# Side-chain replacements in a nanobody against 6-carboxy-5,6,7,8-tetrahydropterin synthase

The target is 6-carboxy-5,6,7,8-tetrahydropterin synthase from Myxococcota, possibly a single domain of it.

Target sequence: MARAVFTVSEEVRFCYGHRLLDYVGRCARIHGHNARVELVLGAETLDRRGFVMDFGDLEEVARRFIDDTLDHRLLLRRDDPVIPSLTAAGEVFVALDENPTAEFLARFIFEALTARAIPLKAVRFWETETSVATYEP

Starting nanobody, numbered sequentially along the chain: DVQLVESGGGVVQPGGSLRLSCVASGYPFYLLDMGWYRQAPGKEREKVAHISLFGRITYADSAKGRFTISRDESKNTVYLQMNSLRPEDTAAYYCRADTPENLRSYWGQGTLVTVSS

The two are predicted to dock like this:
């Protein structure tokens, strides 16, 4: 039986570049997205202040995480053959264990923030205005 | 740059236990893959245990069932709990961190573990 759950959401916008390996199509070329991420938090009960989590605290943690990892970064799978060239050029990139798809990035954000005790229910990752991947374990 | 400081090494009898600690600074800890390596005299450095930024854990065969790696985000610390120690576990133990940004690796100074009767 479903129980009533308090939920709150916070949105973070950023941009990134990426490409997908082992893929046939336009996403095999390095390209960029203006992304929107919705963090959905939930709790069955509220804290003593009446919150699931303080919106200010949530915004600060989420923005800092995105700024530290994804914002304005070139995201690549760690075995991408372009990496030696980027390293030689002194360029910055972020290496990830899997293709940096919207699906993987939603999970990446979910797992990283839950490791910091954020009570996430879901992460929704808009790669475009209309294309969204949701990670809800 | 990531800075890593190990502690917790020492001398212990066979069958004993030790807990190693490694405090990381200079990079957001939750973005680090962390690991423990060891090097016995005259041997090459070998992986003992690894814990990813997502908490995925792997162990070398020699460590399985006896050693436990864990991380405490509030203290920016990774631990290696070593139980049922054997003389062949005698080595310098090194903490390693890997950043996803530019695939950089960093090492601590090492802490010595001696298992002898």
């Amino acid at each position: 039986m479903a129980r009533a759950v308090f939920t709150v959401s916070e949105e973070v916008r950023f941009c990134y570049g990426h490409r997908l390996l082992d893929y046939v199509g336009r996403c095999a070329r390095i390209h960029g997205h203006n992304a929107r991420v919705e963090l959905v938090l939930g709790a069955e009960t509220l804290d003593r202040r009446g919150f699931v989590m303080d919106f200010g605290d949530l915004e600060e943690v989420a923005r800092r995480f995105i700024d530290d990892t994804l914002d304005h970064r070139l995201l690549l799978r760690r075995d991408d053959p372009v990496i030696p060239s980027l390293t030689a050029a002194g360029e910055v990139f972020v290496a990830l264990d899997e293709n940096p798809t919207a699906e993987f990035l939603a999970r990446f954000i979910f797992e990283a923030l839950t490791a910091r005790a954020i009570p996430l229910k879901a992460v929704r990752f808009w790669e475009t205005e209309t294309s969204v991947a949701t990670y809800e374990p | 740059d990531v800075q890593l400081v190990e502690s917790g090494g020492g001398v212990v009898q066979p069958g004993g236990s030790l807990r190693l600690s490694c405090v990381a600074s200079g990079y957001p800890f939750y973005l680090l893959d962390m690991g423990w390596y060891r090097q016995a005299p005259g041997k090459e450095r070998e992986k003992v245990a690894h814990i990813s930024l997502f908490g995925r854990i792997t162990y070398a065969d020699s460590a399985k069932g006896r050693f436990t790696i864990s991380r405490d985000e509030s203290k920016n610390t990774v631990y290696l709990q070593m139980n049922s120690l054997r003389p062949e576990d005698t080595a310098a133990y090194y903490c390693r961190a890997d950043t996803p940004e530019n695939l950089r690796s960093y090492w601590g100074q090492g802490t010595l573990v001696t298992v002898s009767s």

All structures and effects on binding described here are computed predictions, not measurements.

## 1. L53M

In the starting design, the initial reference, CDR2 residue L53 only grazes the target's F108. When L53M is introduced, predicted binding improves, and the variant becomes the reference. M53 lightly touches the target's helical residues F65, F108, A112, A115 and R116. Its longer, flexible side chain probably follows this largely nonpolar surface better than branched leucine does.

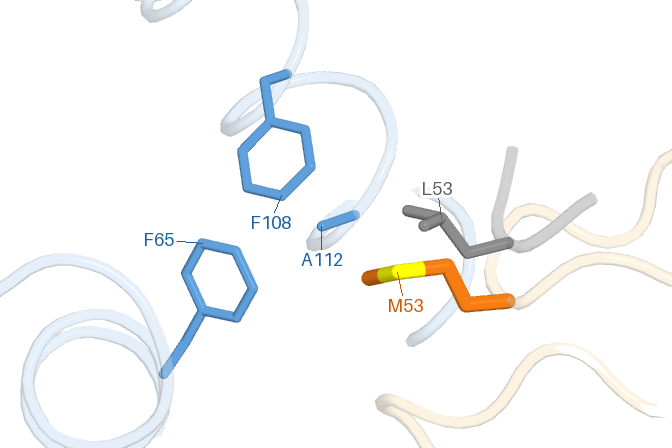
L53M near the target's F65, F108 and A112, with the old side chain gray, the new one orange and target residues blue. Dashes in these pictures mark polar contacts in a single prediction; the description keeps to bonds found in a majority of the models.

## 2. S52D/G55L

Neither S52 nor G55, both in CDR2, makes steady contact with the target. According to the model, S52D/G55L probably boosts affinity, and both replacements enter the reference. D52 still has no steady partner, whereas L55 rests against the target's A115. The binder's Y30 and M53 gain packing on the target's D68 and F108 respectively, while its L31 loses packing on F65. The new nonpolar contact is a plausible cause, but neither replacement is tested alone.

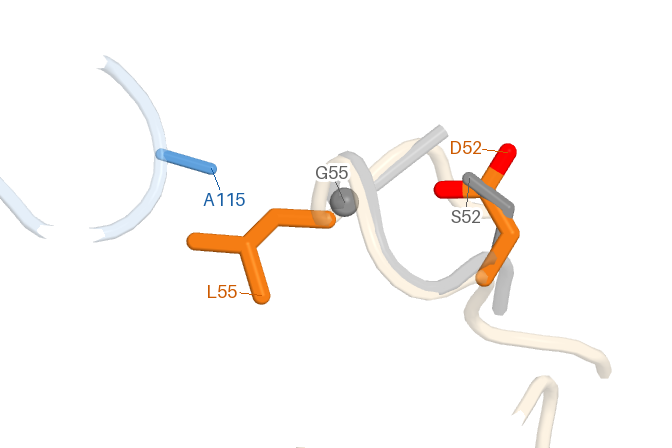
S52D/G55L, shown with the target's A115.

## 3. Y30Q

Y30, in CDR1, lies against the target's F65, D68 and R116 and hydrogen-bonds to D68. With Y30Q, predicted binding comes out weaker than for the reference, which is retained. Q30 shows only a backbone hydrogen bond to R116. Glutamine offers polar groups but no broad ring, which likely explains the lost packing.

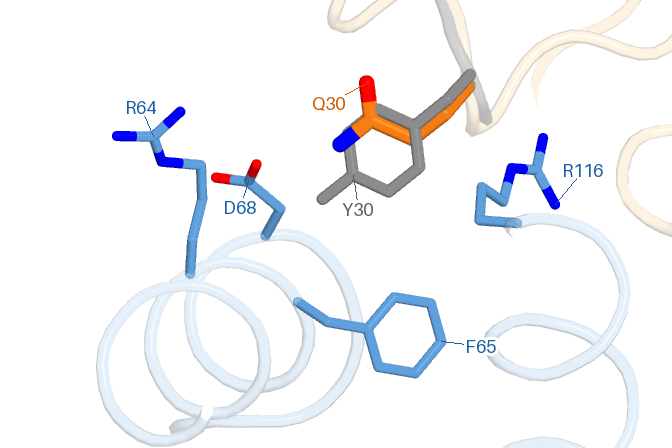
Y30Q beside the target's R64, F65, D68 and R116.

## 4. F54Y

F54, in CDR2, packs against F108, E111 and A112 on a target helix. Owing to F54Y, the modelled complex weakens, so phenylalanine stays. Y54 touches the same residues, and the contacts alone do not explain the loss. The added hydroxyl may give up water without finding a good partner.

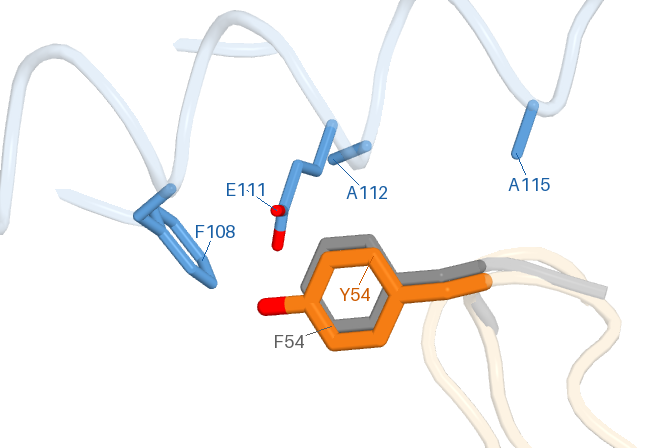
F54Y against the target's F108, E111, A112 and A115.

## 5. P28H

P28, in CDR1, merely brushes the target's D68. In the prediction, P28H seems not to matter for binding, and the reference keeps proline. H28 both packs on D68 and hydrogen-bonds to it. An exposed hydrogen bond may be worth little more than the bonds to water it displaces, so added contact need not bring a benefit.

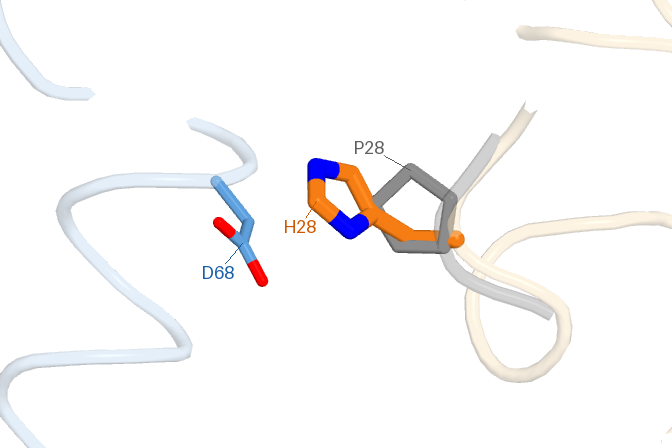
P28H next to the target's D68.

## 6. E101S

E101, in CDR3, forms a salt bridge with the target's R73 and packs on its V92. The E101S change hurts predicted binding and is discarded. S101 makes only glancing contact with the target's F93 and V94. Elsewhere, the binder's L31 regains packing on F65 and its Y30 loses packing on D68. Short, uncharged serine cannot replace the salt bridge, whose loss is the likely cause.

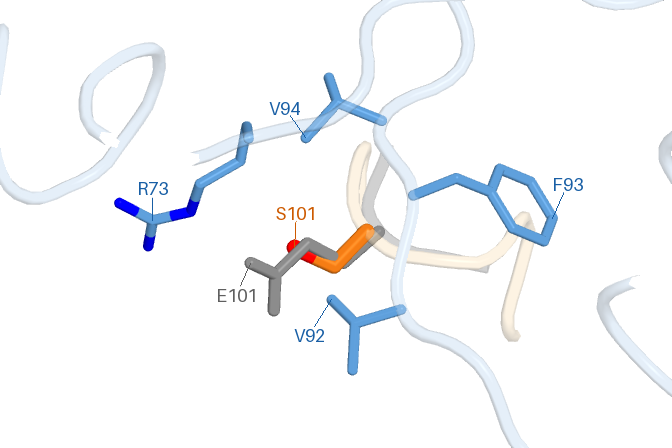
E101S among the target's R73, V92, F93 and V94.

## 7. F54Y/E101Q

The binder's F54 sits on the target's F108, E111 and A112, while its E101 engages R73 and V92. When F54Y/E101Q is introduced into the reference, predicted binding is greatly weakened, and neither replacement is kept. Y54 retains the ring's contacts, and Q101 still packs on V92 but forms no salt bridge. The loss exceeds that for F54Y alone, suggesting that glutamate's charge matters even when its shape is preserved.

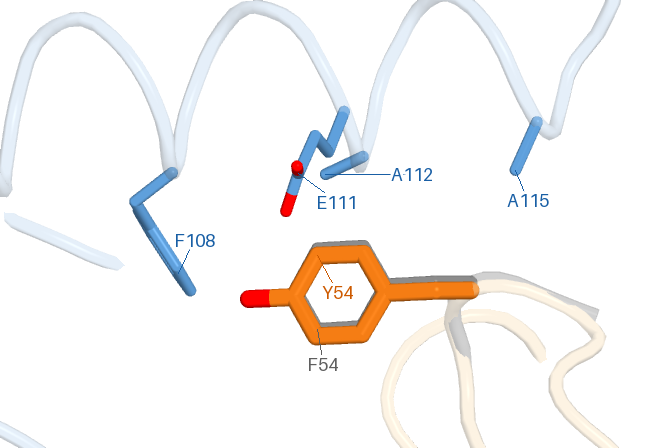
The F54Y replacement with the target's F108, E111, A112 and A115.

## 8. T58S/E101I

T58, in CDR2, has no steady target contact, whereas the binder's E101 pairs with the target's R73 and leans on V92. The model indicates that T58S/E101I probably lowers affinity, so the reference stands. S58 finds no steady partner, and I101 only skims the target's D68, V92, F93 and V94. The binder also loses M53's packing on F108, N102's hydrogen bond to the E91 backbone and L103's packing on R78. The missing salt bridge is a likely contributor, although this step cannot separate the replacements.

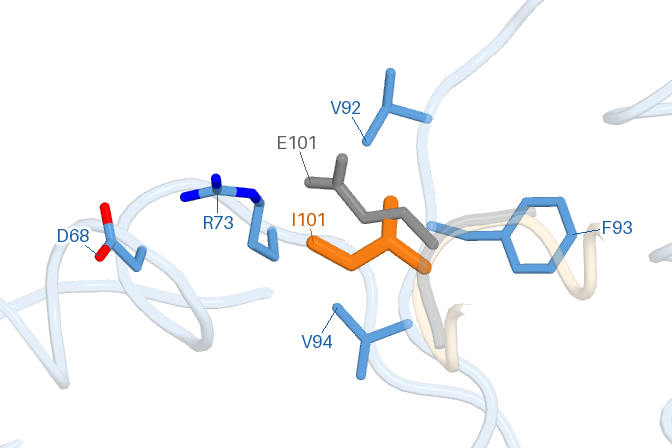
The E101I replacement with the target's D68, R73, V92, F93 and V94.

## 9. P28D

The binder's P28 has just a faint contact with the target's D68. With P28D, computed binding is weaker than for the reference, and proline is retained. D28 forms a salt bridge with the target's R64 but also brings its negative charge close to D68. Repulsion probably outweighs the new pairing. Loss of proline's rigidity is a less convincing explanation, since histidine is tolerated here.

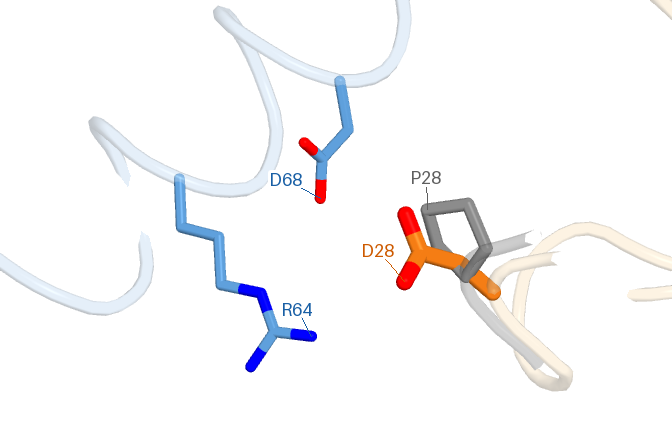
P28D near the target's R64 and D68.

## 10. E101I

The binder's E101, salt-bridged to the target's R73 and resting on V92, is here replaced alone. As a result of E101I, the predicted complex weakens, and the reference is unchanged. I101 barely reaches the target's V92, F93 and V94. The replacement is therefore unfavorable without T58S, and a nonpolar side chain apparently cannot compensate for the charge pair.

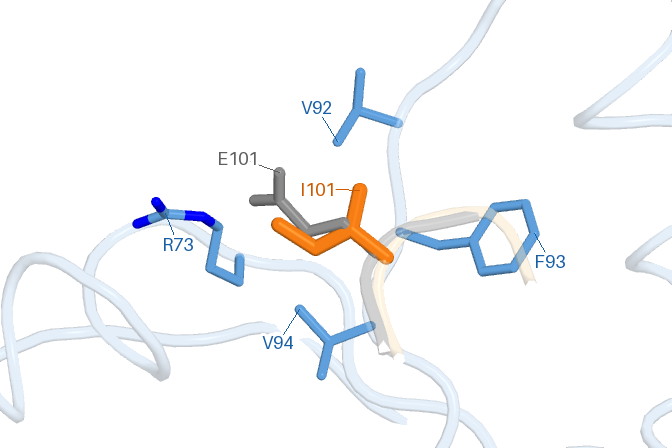
E101I with the target's R73, V92, F93 and V94.

## 11. F54L/N102Y

The binder's F54 covers the target's F108, E111 and A112. N102, in CDR3, hydrogen-bonds to the backbone of the target's E91 and F93, packs on F93, and also bonds to it backbone to backbone. In the model, F54L/N102Y seems to hurt binding severely, and the pair is dropped.

L54 keeps E111 and A112 but loses F108. Y102 packs on E91 and V92 and preserves the backbone-to-backbone bond, but lacks asparagine's other interactions. A new salt bridge between the binder's R56 and the target's D97 does not rescue the design. Both the lost aromatic contact and the lost amide hydrogen bonds may contribute, in unknown shares.

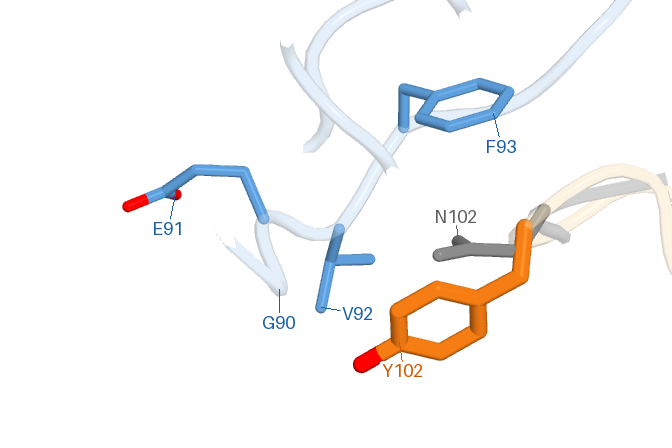
The N102Y replacement along the target's G90, E91, V92 and F93.

## 12. F54K

The ring of the binder's F54 rests on the target's F108, E111 and A112. The F54K change sharply reduces predicted binding and is not adopted. K54 packs on E111 and forms a salt bridge with it, but abandons F108 and A112. An exposed charge pair seems a poor exchange for covering this nonpolar patch.

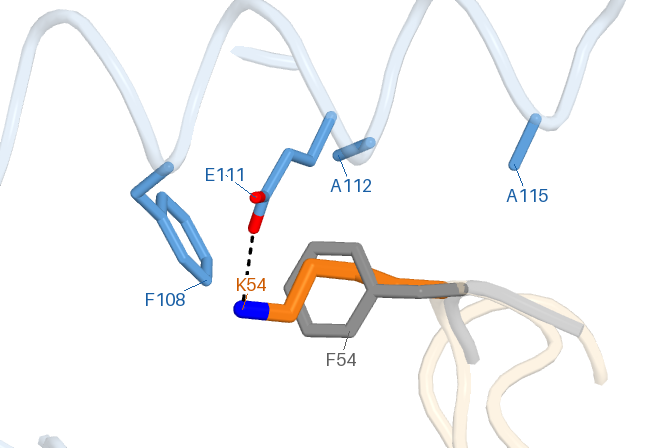
F54K beside the target's F108, E111, A112 and A115.

## 13. Y30N

The binder's Y30 packs across the target's F65, D68 and R116, with a hydrogen bond to D68. When Y30N is introduced, modelled binding is weakened, so tyrosine remains. Like glutamine, N30 shows only a backbone hydrogen bond to R116. Neither amide appears able to reproduce the ring's packing or its hydroxyl's reach.

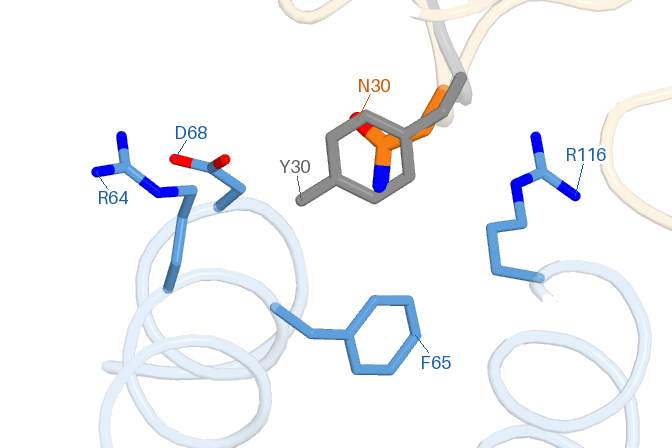
Y30N with the target's R64, F65, D68 and R116.

## 14. P100M

P100, in CDR3, makes a backbone-to-backbone hydrogen bond with A95 in a target strand. By the model's estimate, P100M probably raises affinity, and this variant becomes the reference. M100 preserves that bond and adds packing on the target's T69, V94 and F108, although the binder's L103 loses packing on R78. Methionine probably fills a largely nonpolar space between strand and helices that proline cannot reach.

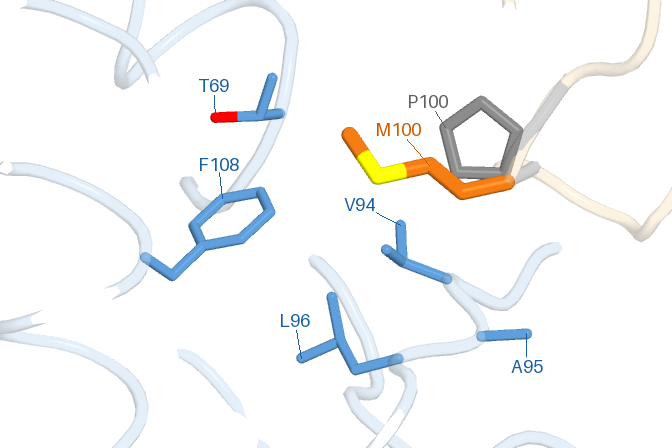
P100M among the target's T69, V94, A95, L96 and F108.

## 15. F54W

In the new reference, the binder's F54 still contacts the target's F108, E111 and A112. With F54W, predicted binding falls below that of the reference, which keeps phenylalanine. W54 packs on the same residues, so the contacts offer no clear explanation. As with tyrosine, a larger ring system bearing a polar group may fit less comfortably.

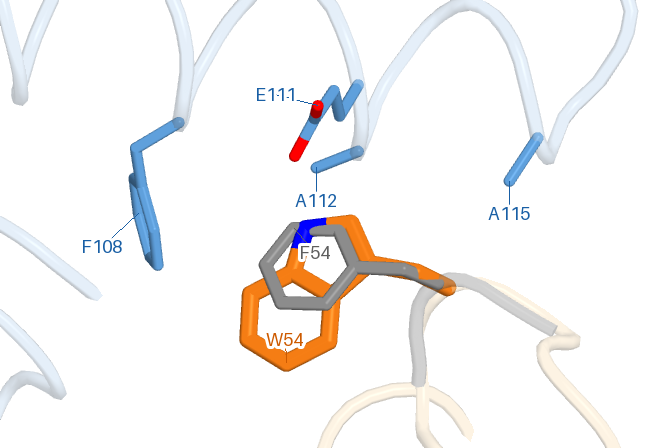
F54W against the target's F108, E111, A112 and A115.

## 16. F54Y/L55V

The binder's F54 lies on the target's F108, E111 and A112, and its neighbor L55 lies on A115. Owing to F54Y/L55V, the computed complex weakens, and both replacements are set aside. Y54 here loses F108, the shorter V55 makes no steady contact, and the binder's Y30 loses a backbone hydrogen bond it has in the reference with the target's R116. Valine may be too short for A115, but F54Y is already unfavorable alone, so the cost of L55V is uncertain.

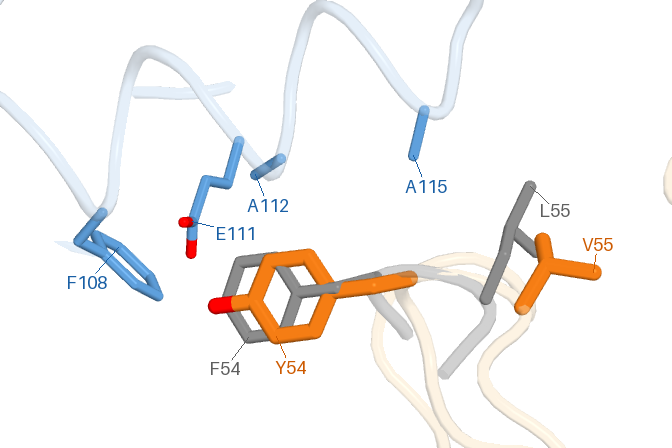
F54Y/L55V with the target's F108, E111, A112 and A115.

## 17. F54Y/L103M

The binder's F54 meets the target's F108, E111 and A112, while L103, in CDR3, packs on I83, F93 and A95. F54Y/L103M appears to hurt predicted binding, and the reference is retained. Y54 keeps the ring's contacts, and M103 keeps leucine's while adding the target's R78. Tyrosine could account for the loss, so the effect of L103M itself remains open.

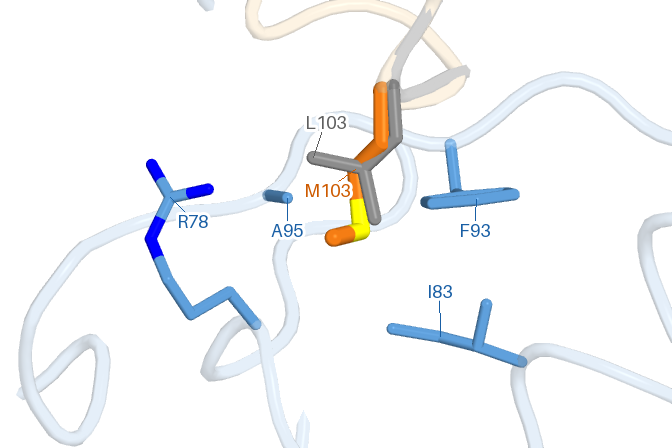
The L103M replacement with the target's R78, I83, F93 and A95.

## 18. Y30R

The binder's Y30 packs on the target's F65 and R116, hydrogen-bonds to D68 and has a backbone hydrogen bond to R116. The Y30R change hurts modelled binding and is not carried forward. R30 keeps the backbone bond and forms a salt bridge with D68, but no longer packs on F65 or R116. As with the amides, loss of the ring's packing is the likely cause.

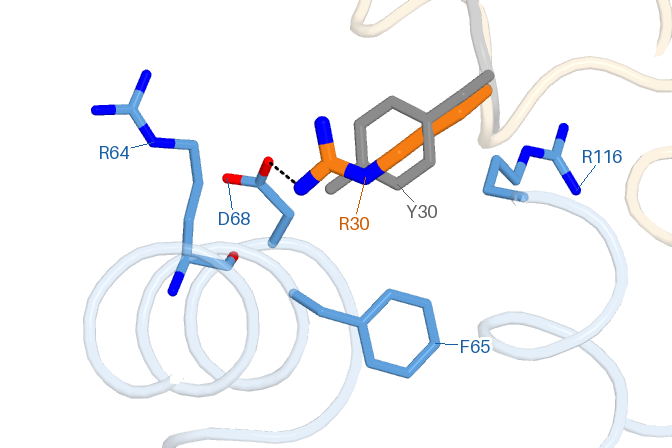
Y30R near the target's R64, F65, D68 and R116.

## The final design and the preferences of the target

The best design is the reference established in step 14, which carries S52D/L53M/G55L/P100M. It is predicted to bind far better than the starting nanobody, and its interface is modelled with confidence.

Final sequence: DVQLVESGGGVVQPGGSLRLSCVASGYPFYLLDMGWYRQAPGKEREKVAHIDMFLRITYADSAKGRFTISRDESKNTVYLQMNSLRPEDTAAYYCRADTMENLRSYWGQGTLVTVSS

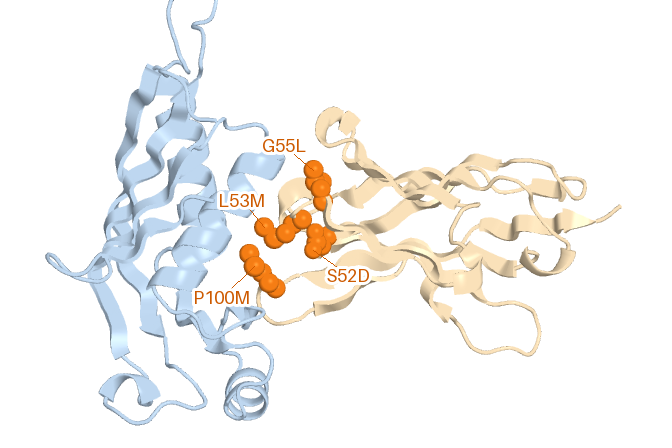
The whole final complex, with the target pale blue, the binder pale orange and side chains that differ from the start as orange spheres.

On the target's helices, the predictions favor tyrosine at binder position 30, against F65, D68 and R116, and phenylalanine at 54, against F108, E111 and A112. The binder's L31, never varied, packs on D68 and T69. Methionine is favored at 53, although its main contact in the final model is a backbone hydrogen bond to R116. Leucine at 55 covers A115, but its benefit is established only together with D52.

Along the target's strand and adjoining loop, the predictions favor methionine at binder position 100, reaching T69, V94 and F108, and negatively charged glutamate at 101, opposite R73. The binder's N102 supplies hydrogen bonds to the backbone of E91 and F93, and its L103 provides nonpolar packing on I83, F93 and A95, though neither is tested alone.

The predictions disfavor removing the charge at binder position 101, placing an acid at 28 beside the target's D68, and enlarging the ring at 54 or exchanging those at 30 and 54 for polar or charged chains. New salt bridges do not appear to repay lost packing or nearby repulsion. Every predicted gain instead involves a longer nonpolar side chain at a position with little previous side-chain contact, with the aromatic residues and the salt bridge to R73 left in place.